An aspartate sits at one end of this helical binding site, offering its negative charge beside a lysine and a cluster of oily side chains. The target is a phasin family protein from the Rhizobium/Agrobacterium group, possibly a single domain of it, and the binder is a nanobody. All structures and binding outcomes here come from computational prediction, not measurement.

Target sequence: MDWNNILTKQADTARRAVQSVPRILSHPALSFDQCTRLLTEITSTRFKLDMIQARIVAEGAPLSFTTVAAQLGQIWAELSNATAQRLKAFDEPIAA

Starting nanobody: EVQLVESGGGQVETGGSLRLSCQASGSALSEYFVAWFRQRPGKEREFVATISSSGTRTTYGSSVKGRFTISRDNAKSTVYLQMNSLKPEDTAVYYCYAFRGTAHSWGQGTQVTVSS

Here is the predicted structure of the unmutated complex.
């Protein structure tokens, strides 16, 4: 596996998400369905990075690759947290 | 740390029904976003359904909408997935996923096999 190339593509994706996710979450017309779809995409990406990290270890590749994968995972964990907090706001009662 | 255990999987004929359960221990589910995912043979995990912490809002994947119903009983720290009108393409390992802040947890999975 070319782990440099794989992780570079993951870093590019994370960089784009760091810019786009906060904008999506701040949109006043954001719906519960749209926010859930965003969370499912983030969750799928977190799972993908977990599998990448496990494969790096299983193949005996340099452990520095796991450090990069973990740093990327932390970015997605933060985006996941922000999205989840926005989802909880849909559960808050709003006086009519 | 929350620990999730799925149950209720098994073998069923096309058109049949199953009810999956996801029970939490170590923490109450009432503050968690909870979803079901599944992994079909040779595929990546895919979204099935999610339910808000209060239970008042739900979302479904397009392939299961109208056939599956997610629900929760916060007093029992349990989330359910009622699966009706099952098809062979619903054959998968079904995973419960709970999320709060940066902490998240997957269950071990429960196998659902739909025979023709």
């Amino acid at each position: 596996m070319d782990w440099n190339n794989i992780l570079t593509k993951q870093a590019d994706t994370a960089r784009r998400a760091v810019q786009s996710v906060p904008r999506i979450l701040s949109h006043p017309a954001l719906s519960f369905d749209q926010c859930t779809r965003l969370l499912t995409e983030i969750t799928s990406t977190r799972f993908k990075l977990d599998m990448i990290q496990a494969r790096i270890v299983a193949e005996g590749a340099p452990l520095s690759f796991t450090t990069v994968a973990a740093q990327l995972g932390q970015i997605w964990a933060e985006l996941s947290n922000a999205t989840a907090q926005r989802l909880k706001a849909f559960d808050e009662p709003i006086a009519a | 740390e929350v620990q999730l255990v799925e149950s209720g999987g098994g073998q069923v004929e096309t058109g049949g029904s199953l009810r999956l359960s996801c029970q939490a221990s170590g923490s109450a589910l009432s503050e968690y976003f909870v979803a079901w995912f599944r992994q079909r043979p040779g595929k990546e995990r895919e979204f099935v359904a999610t339910i808000s912490s209060s239970g008042t809002r739900t979302t479904y994947g397009s392939s299961v909408k109208g056939r599956f119903t997610i629900s929760r009983d916060n007093a029992k720290s349990t989330v359910y997935l009622q699966m009706n009108s099952l098809k062979p393409e619903d054959t998968a390992v079904y995973y419960c996923y709970a999320f709060r802040g940066t902490a998240h947890s997957w269950g071990q999975g429960t196998q659902v096999t739909v025979s023709s």

Numbering runs sequentially along each chain, without an antibody scheme. Initially, the binder's CDR2 loop meets that aspartate, target Asp91, while CDR1 touches target Leu39 and Leu87. CDR3 reaches target Arg46 and the stretch from Ala77 to Ala84, and the framework covers target Thr40, Thr43 and Phe47. Each candidate makes changes to the incumbent, the best nanobody so far, and is compared with it.

The first candidate combines Ser52→Asp and Arg57→Leu in CDR2 with Tyr97→Ile and Phe99→Tyr in CDR3. On the target, Ser52 hydrogen-bonds to Asp91, Arg57 lies against Phe32 and Phe90, Tyr97 meets Thr43, and Phe99 covers Ser80, Asn81 and Ala84. Computed binding goes down sharply, and no reliable complex emerges. An acid beside target Asp91 may be repelled, though any of the changes could contribute.

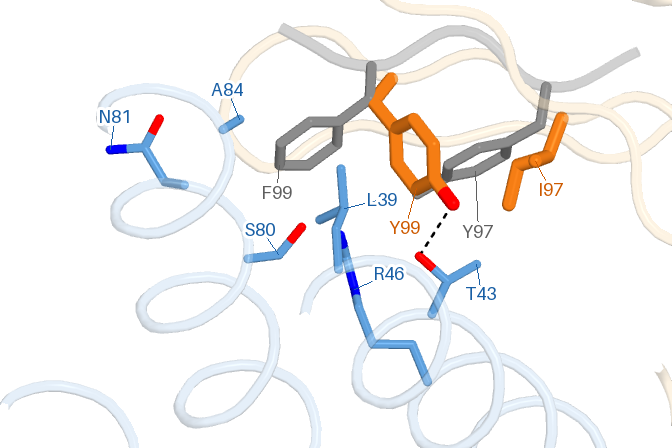
Phe99→Tyr and Tyr97→Ile near target Thr43, Ser80 and Ala84, with old side chains gray, new ones orange and target residues blue. Only one of the repeated predictions is pictured each time, with dashes for its possible hydrogen bonds; the text follows the consensus of the predictions, so the two can differ.

Arg57→Trp and Thr59→His in CDR2 come with Gly101→Gln and His104→Asp in CDR3. The original residues hydrogen-bond to the target's Phe90 backbone (Arg57), Asp33 (Thr59) and Arg46 (His104), while Gly101 grazes its Asn81. The set is predicted to weaken binding greatly. Its placement is uncertain, but disturbing several polar contacts while adding bulk is a plausible cause.

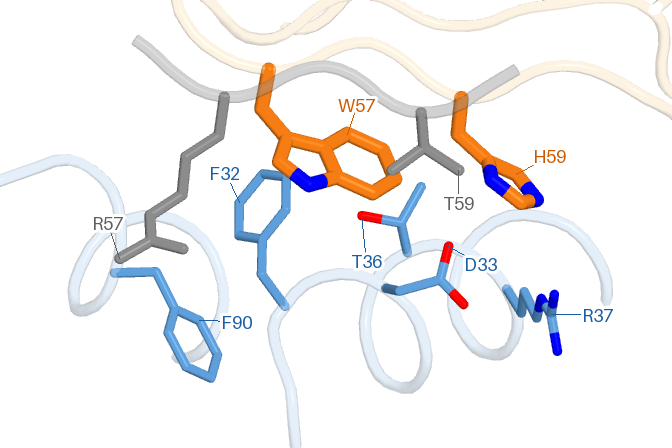
Arg57→Trp and Thr59→His beside target Phe32, Asp33, Thr36 and Phe90.

Ser52→Asp returns with Phe99→Val, altering a hydrogen-bond partner of target Asp91 and the ring over target Ser80, Asn81 and Ala84. Again computed binding drops steeply, with no dependable pose. Like charges may clash, or valine may be too short to reach the helix.

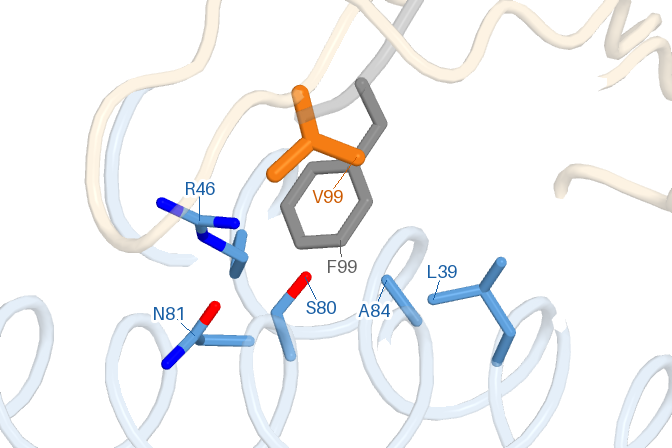
Phe99→Val near target Ser80, Asn81 and Ala84.

Phe33→Leu replaces the CDR1 ring touching target Leu39 and Leu87, and Gly101→Ile enlarges a residue that just brushes target Asn81. The pair is predicted to weaken binding. No trustworthy structure explains why, although a branched side chain could strain a loop that relies on glycine's flexibility.

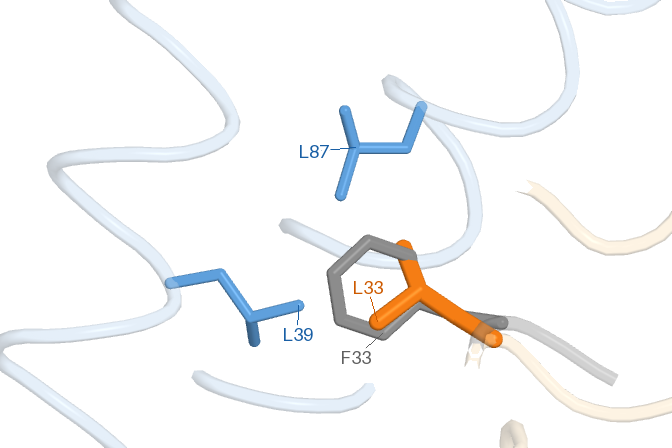
Phe33→Leu facing target Leu39 and Leu87.

Tyr97→Lys and Phe99→Thr exchange the CDR3 rings that rest on target Thr43 and on target Ser80, Asn81 and Ala84. Computed binding falls a long way, and the nanobody finds no convincing position. These charged and polar replacements probably make poorer cover for a largely uncharged surface.

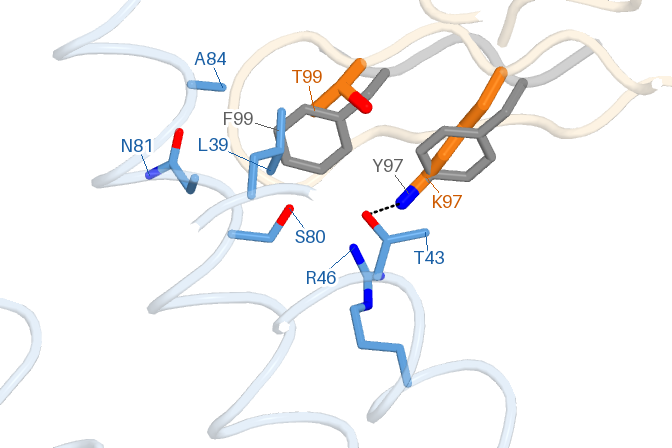
Phe99→Thr and Tyr97→Lys near target Leu39, Thr43, Ser80 and Ala84.

In Phe33→Asn with Arg57→Leu, the outgoing phenylalanine contacts target Leu39 and Leu87, and the arginine contacts target Phe32 and Phe90. Computed binding goes down. The pose is unresolved, so it is only an inference that polar asparagine suits the target's leucines badly.

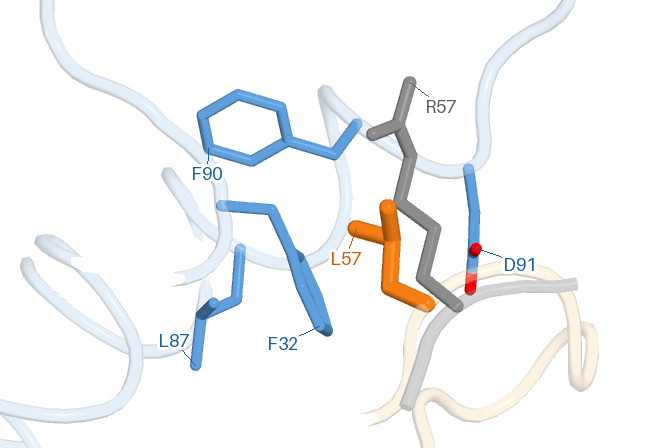
Arg57→Leu, overlaid on the earlier design's pose, near target Phe32 and Phe90.

Ser52→Asn, made alone, revisits the serine bonded to target Asp91. Predicted binding stays about level, and the change is not kept. Asparagine gives up the hydrogen bond but leans on target Phe32, while binder Phe33 gains contact with Asp91. Since this neutral counterpart of aspartate is tolerated, charge becomes a likelier suspect in the Ser52→Asp candidates.

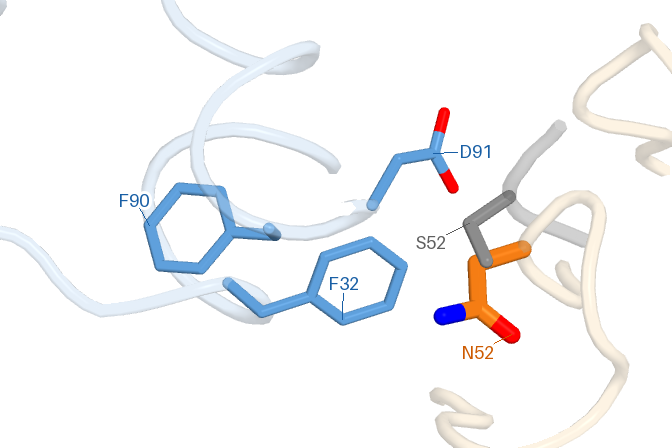
Ser52→Asn among target Phe32, Phe90 and Asp91.

Next door in CDR2, Ser53→Leu replaces a residue that only skims target Asp91. This is predicted to strengthen binding greatly, and the candidate becomes the incumbent. Leucine settles against target Lys88, and its backbone hydrogen-bonds to Asp91. Binder Phe33 picks up target Ala84 and Lys88, although His104 loses its hydrogen bond to target Arg46. Lysine has a long hydrocarbon stem beneath its charge, and covering that stem probably helps seat the loop.

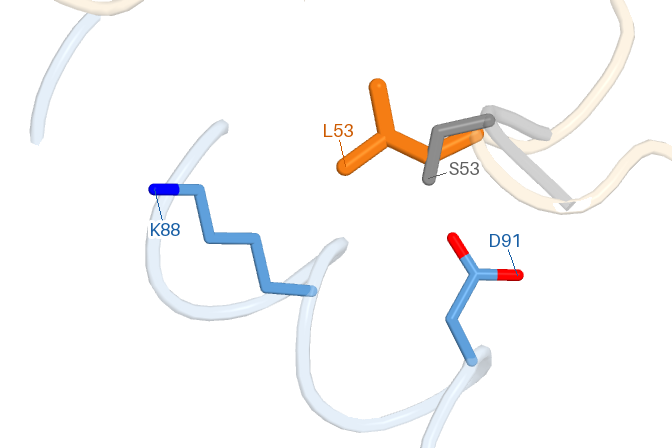
Ser53→Leu beside target Lys88 and Asp91.

Phe33→Trp, Ser54→Arg, Tyr97→Thr and His104→Glu are applied together. On the target, Phe33 now touches Ala84, Leu87 and Lys88, Ser54 bonds to Asp91 through both side chain and backbone, Tyr97 meets Thr43, and His104 meets Arg46. The result is a large fall in computed binding, without a credible pose. Arginine and glutamate each face an opposite charge, but any benefit may be outweighed by crowding or by losing the serine hydroxyl and tyrosine ring.

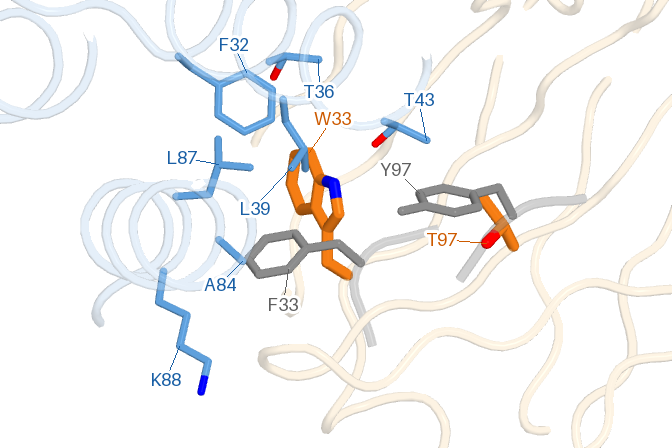
Phe33→Trp and Tyr97→Thr near target Leu39, Thr43, Leu87 and Lys88.

Thr56→Arg lengthens a CDR2 residue in only faint contact with target Asp91. Computed binding hardly moves, and the incumbent stays. The arginine hydrogen-bonds to the Asp91 backbone and reaches target Pro93. Such contacts at the rim may repay little more than the cost of holding a flexible side chain still.

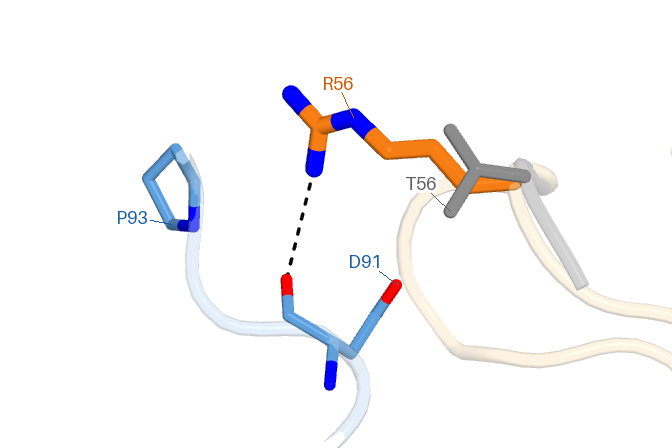
Thr56→Arg near target Asp91 and Pro93.

Arg57→Tyr puts a ring where arginine lies against target Phe32 and Phe90 and bonds to the latter's backbone. Predicted binding is essentially unchanged, so this too is set aside. Tyrosine keeps both phenylalanine contacts without the hydrogen bond. Binder Thr50 and Thr59 gain contact with target Phe32, and Ser54 with target Asp91, so better packing may offset the lost bond.

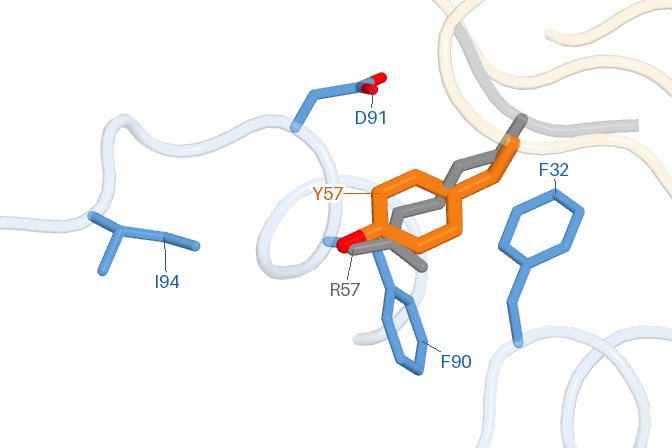
Arg57→Tyr against target Phe32 and Phe90.

Phe33→Leu is paired with Leu53→Arg. Both outgoing residues touch target Lys88, and Phe33 also meets target Ala84 and Leu87. Together they are predicted to weaken binding. Arg53 forms a salt bridge with target Asp91 but brings its positive charge close to Lys88, while Leu33 contacts only target Leu39 and Leu87. Binder Gly101 adds a backbone hydrogen bond to target Ser80. Repulsion may cancel the salt bridge's benefit, though the change at 33 could share the blame.

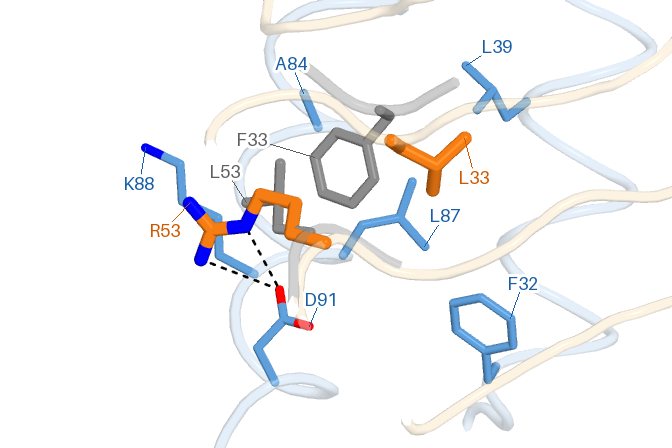
Phe33→Leu and Leu53→Arg around target Leu39, Leu87, Lys88 and Asp91.

Another candidate carries Ser52→Trp, Leu53→Phe, Thr58→Gly and Tyr97→Arg. On the target, Ser52 contacts Phe32 and Asp91, Leu53 contacts Lys88 and Asp91, Thr58 grazes Phe32 and Asp33, and Tyr97 rests on Thr43. Computed binding goes down heavily, leaving no well-defined complex. Adjacent large rings may overfill the space around Asp91, and arginine may be a poor substitute over Thr43.

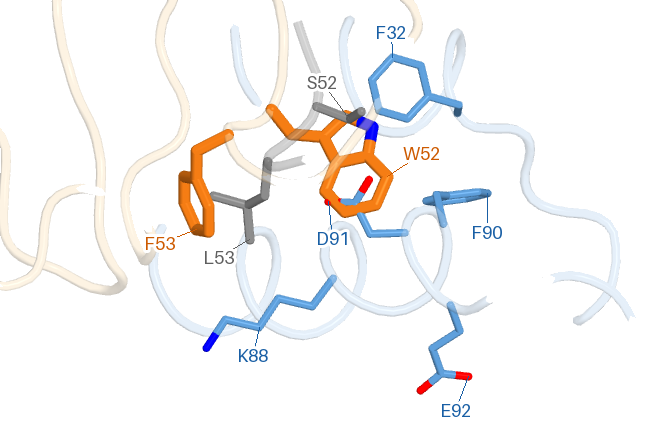
Ser52→Trp and Leu53→Phe, overlaid on the earlier design's pose, near target Phe32, Lys88 and Asp91.

Thr56→Arg and Arg57→Tyr reappear alongside Phe33→Ile and Phe99→Ile. On the target, Thr56 skims Asp91 and Arg57 meets Phe32 and Phe90. Phe33 covers its Ala84, Leu87 and Lys88, and Phe99 its Leu39, Ser80 and Ala84. Computed binding goes up, and the new incumbent carries the whole set.

Ile33 retains target Ala84 and Leu87, and Ile99 retains target Leu39 and Ser80. Tyr57 sits on the target's phenylalanines, while Arg56 makes only glancing contact. The CDR2 changes were each neutral alone, so the compact, nonpolar isoleucines may fit the helices better, but a joint effect is also possible.

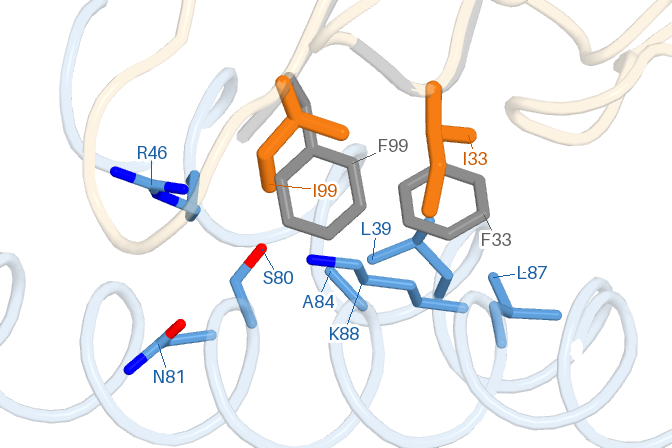
Phe99→Ile and Phe33→Ile facing target Leu39, Ser80, Ala84 and Leu87.

Leu29→Ala, Gly55→Ser, Arg56→Gly and Thr102→Asn span all three loops. Leu29 and Gly55 have no stable target contact, and Arg56 brushes target Phe90 and Asp91. Thr102 touches target Ala77 and Asn81, and its backbone bonds to target Arg46. The combination is predicted to weaken binding severely, and the binding geometry is unclear. Thr102 may matter directly, or the other changes may upset the shapes of the loops.

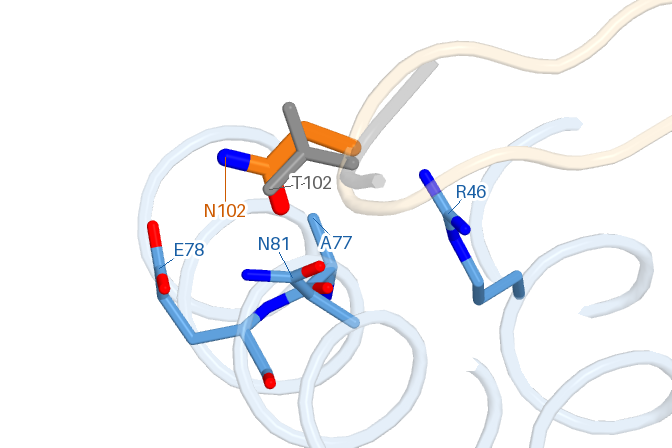
Thr102→Asn, overlaid on the earlier design's pose, near target Arg46, Ala77 and Asn81.

Within CDR3, Arg100→Leu replaces a residue with no persistent target contact, and His104→Gln replaces one lying against target Arg46. The pair is predicted to strengthen binding, and both changes enter the incumbent. Gln104 keeps the Arg46 contact, while Leu100 lightly touches target Lys88. Hydrogen bonds appear from the binder's Glu31 backbone to Lys88 and from Tyr97 to target Thr43, and Ile33 shifts from target Ala84 to Lys88. Removing a positive charge near that lysine may help, though neither change is tested alone.

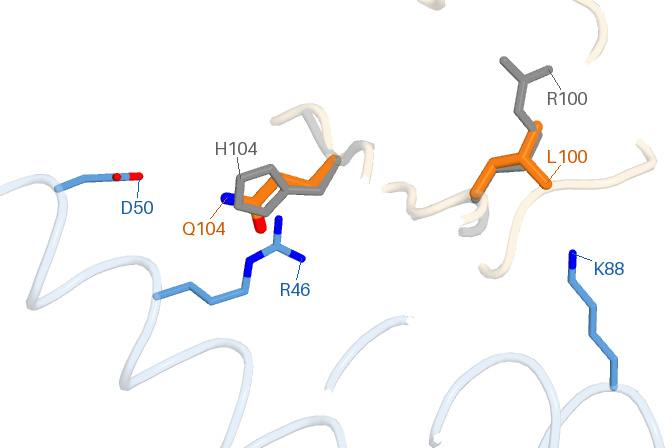
His104→Gln and Arg100→Leu with target Arg46, Asp50 and Lys88.

Ser52→Glu and Leu53→Gln alter neighbors that both hydrogen-bond to target Asp91 and that touch target Phe32 and Lys88, respectively. Computed binding plunges, and no pose can be trusted. An acid again faces Asp91 and the nonpolar cover on Lys88 is gone, either of which could explain the loss.

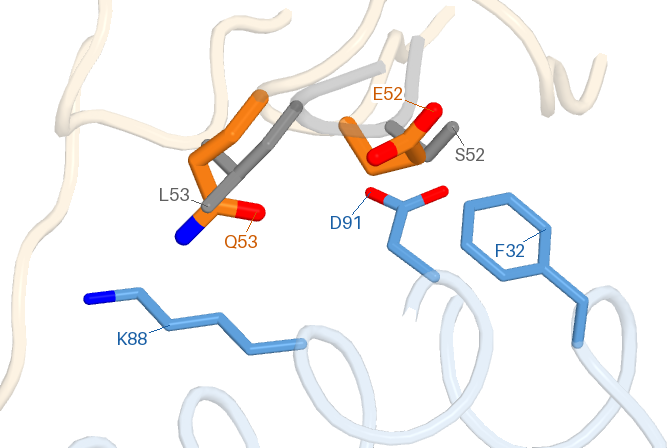
Ser52→Glu and Leu53→Gln, overlaid on the earlier design's pose, near target Phe32, Lys88 and Asp91.

Tyr57→His shrinks the ring resting on target Phe32 and Phe90. Computed binding holds roughly steady, and tyrosine is retained. Histidine keeps both contacts and restores the hydrogen bond to the Phe90 backbone, while binder Ile33 regains target Ala84. However, binder Glu31 loses its bond to target Lys88 and Thr59 leaves target Phe32, so gains and losses appear to balance.

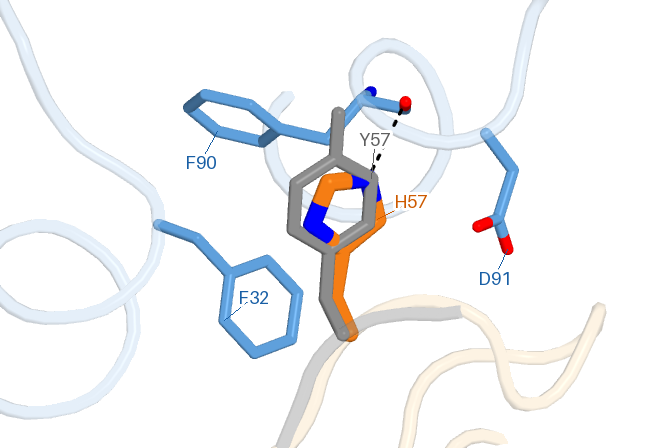
Tyr57→His beside target Phe32, Phe90 and Asp91.

The best design overall carries Phe33→Ile, Ser53→Leu, Thr56→Arg, Arg57→Tyr, Phe99→Ile, Arg100→Leu and His104→Gln. Its interface is modelled with confidence, and it is predicted to bind much more strongly than the starting nanobody.

Final nanobody: EVQLVESGGGQVETGGSLRLSCQASGSALSEYIVAWFRQRPGKEREFVATISLSGRYTTYGSSVKGRFTISRDNAKSTVYLQMNSLKPEDTAVYYCYAILGTAQSWGQGTQVTVSS

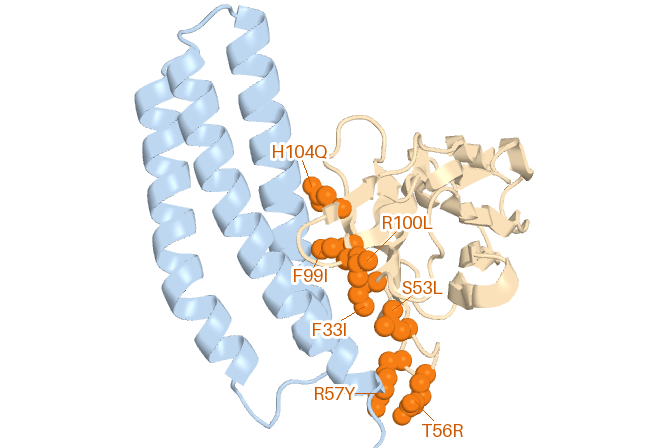
The whole final complex, with the target pale blue, the binder pale orange and side chains that differ from the start as orange spheres.

The predictions favor a binder that surrounds target Asp91 with neutral hydrogen-bond donors and covers the neighboring Leu87 and Lys88 with nonpolar side chains. Leucine at binder position 53 has the clearest support, flanked by serines at 52 and 54, with asparagine tolerated at 52. Position 57 accepts arginine, tyrosine or histidine against target Phe32 and Phe90. Isoleucines at 33 and 99, leucine at 100 and glutamine at 104 are favored as parts of combinations.

The rest of the modelled interface depends on binder Thr59 bonding to target Asp33, the Thr102 backbone bonding to target Arg46, Tyr97 and Trp106 covering target Thr43, and framework contacts with target Thr36, Thr40 and Phe47. On the evidence of combined changes only, the predictions argue against an acid at binder position 52, a positive charge close to target Lys88, large rings crowded into 52 and 53, and replacing Tyr97.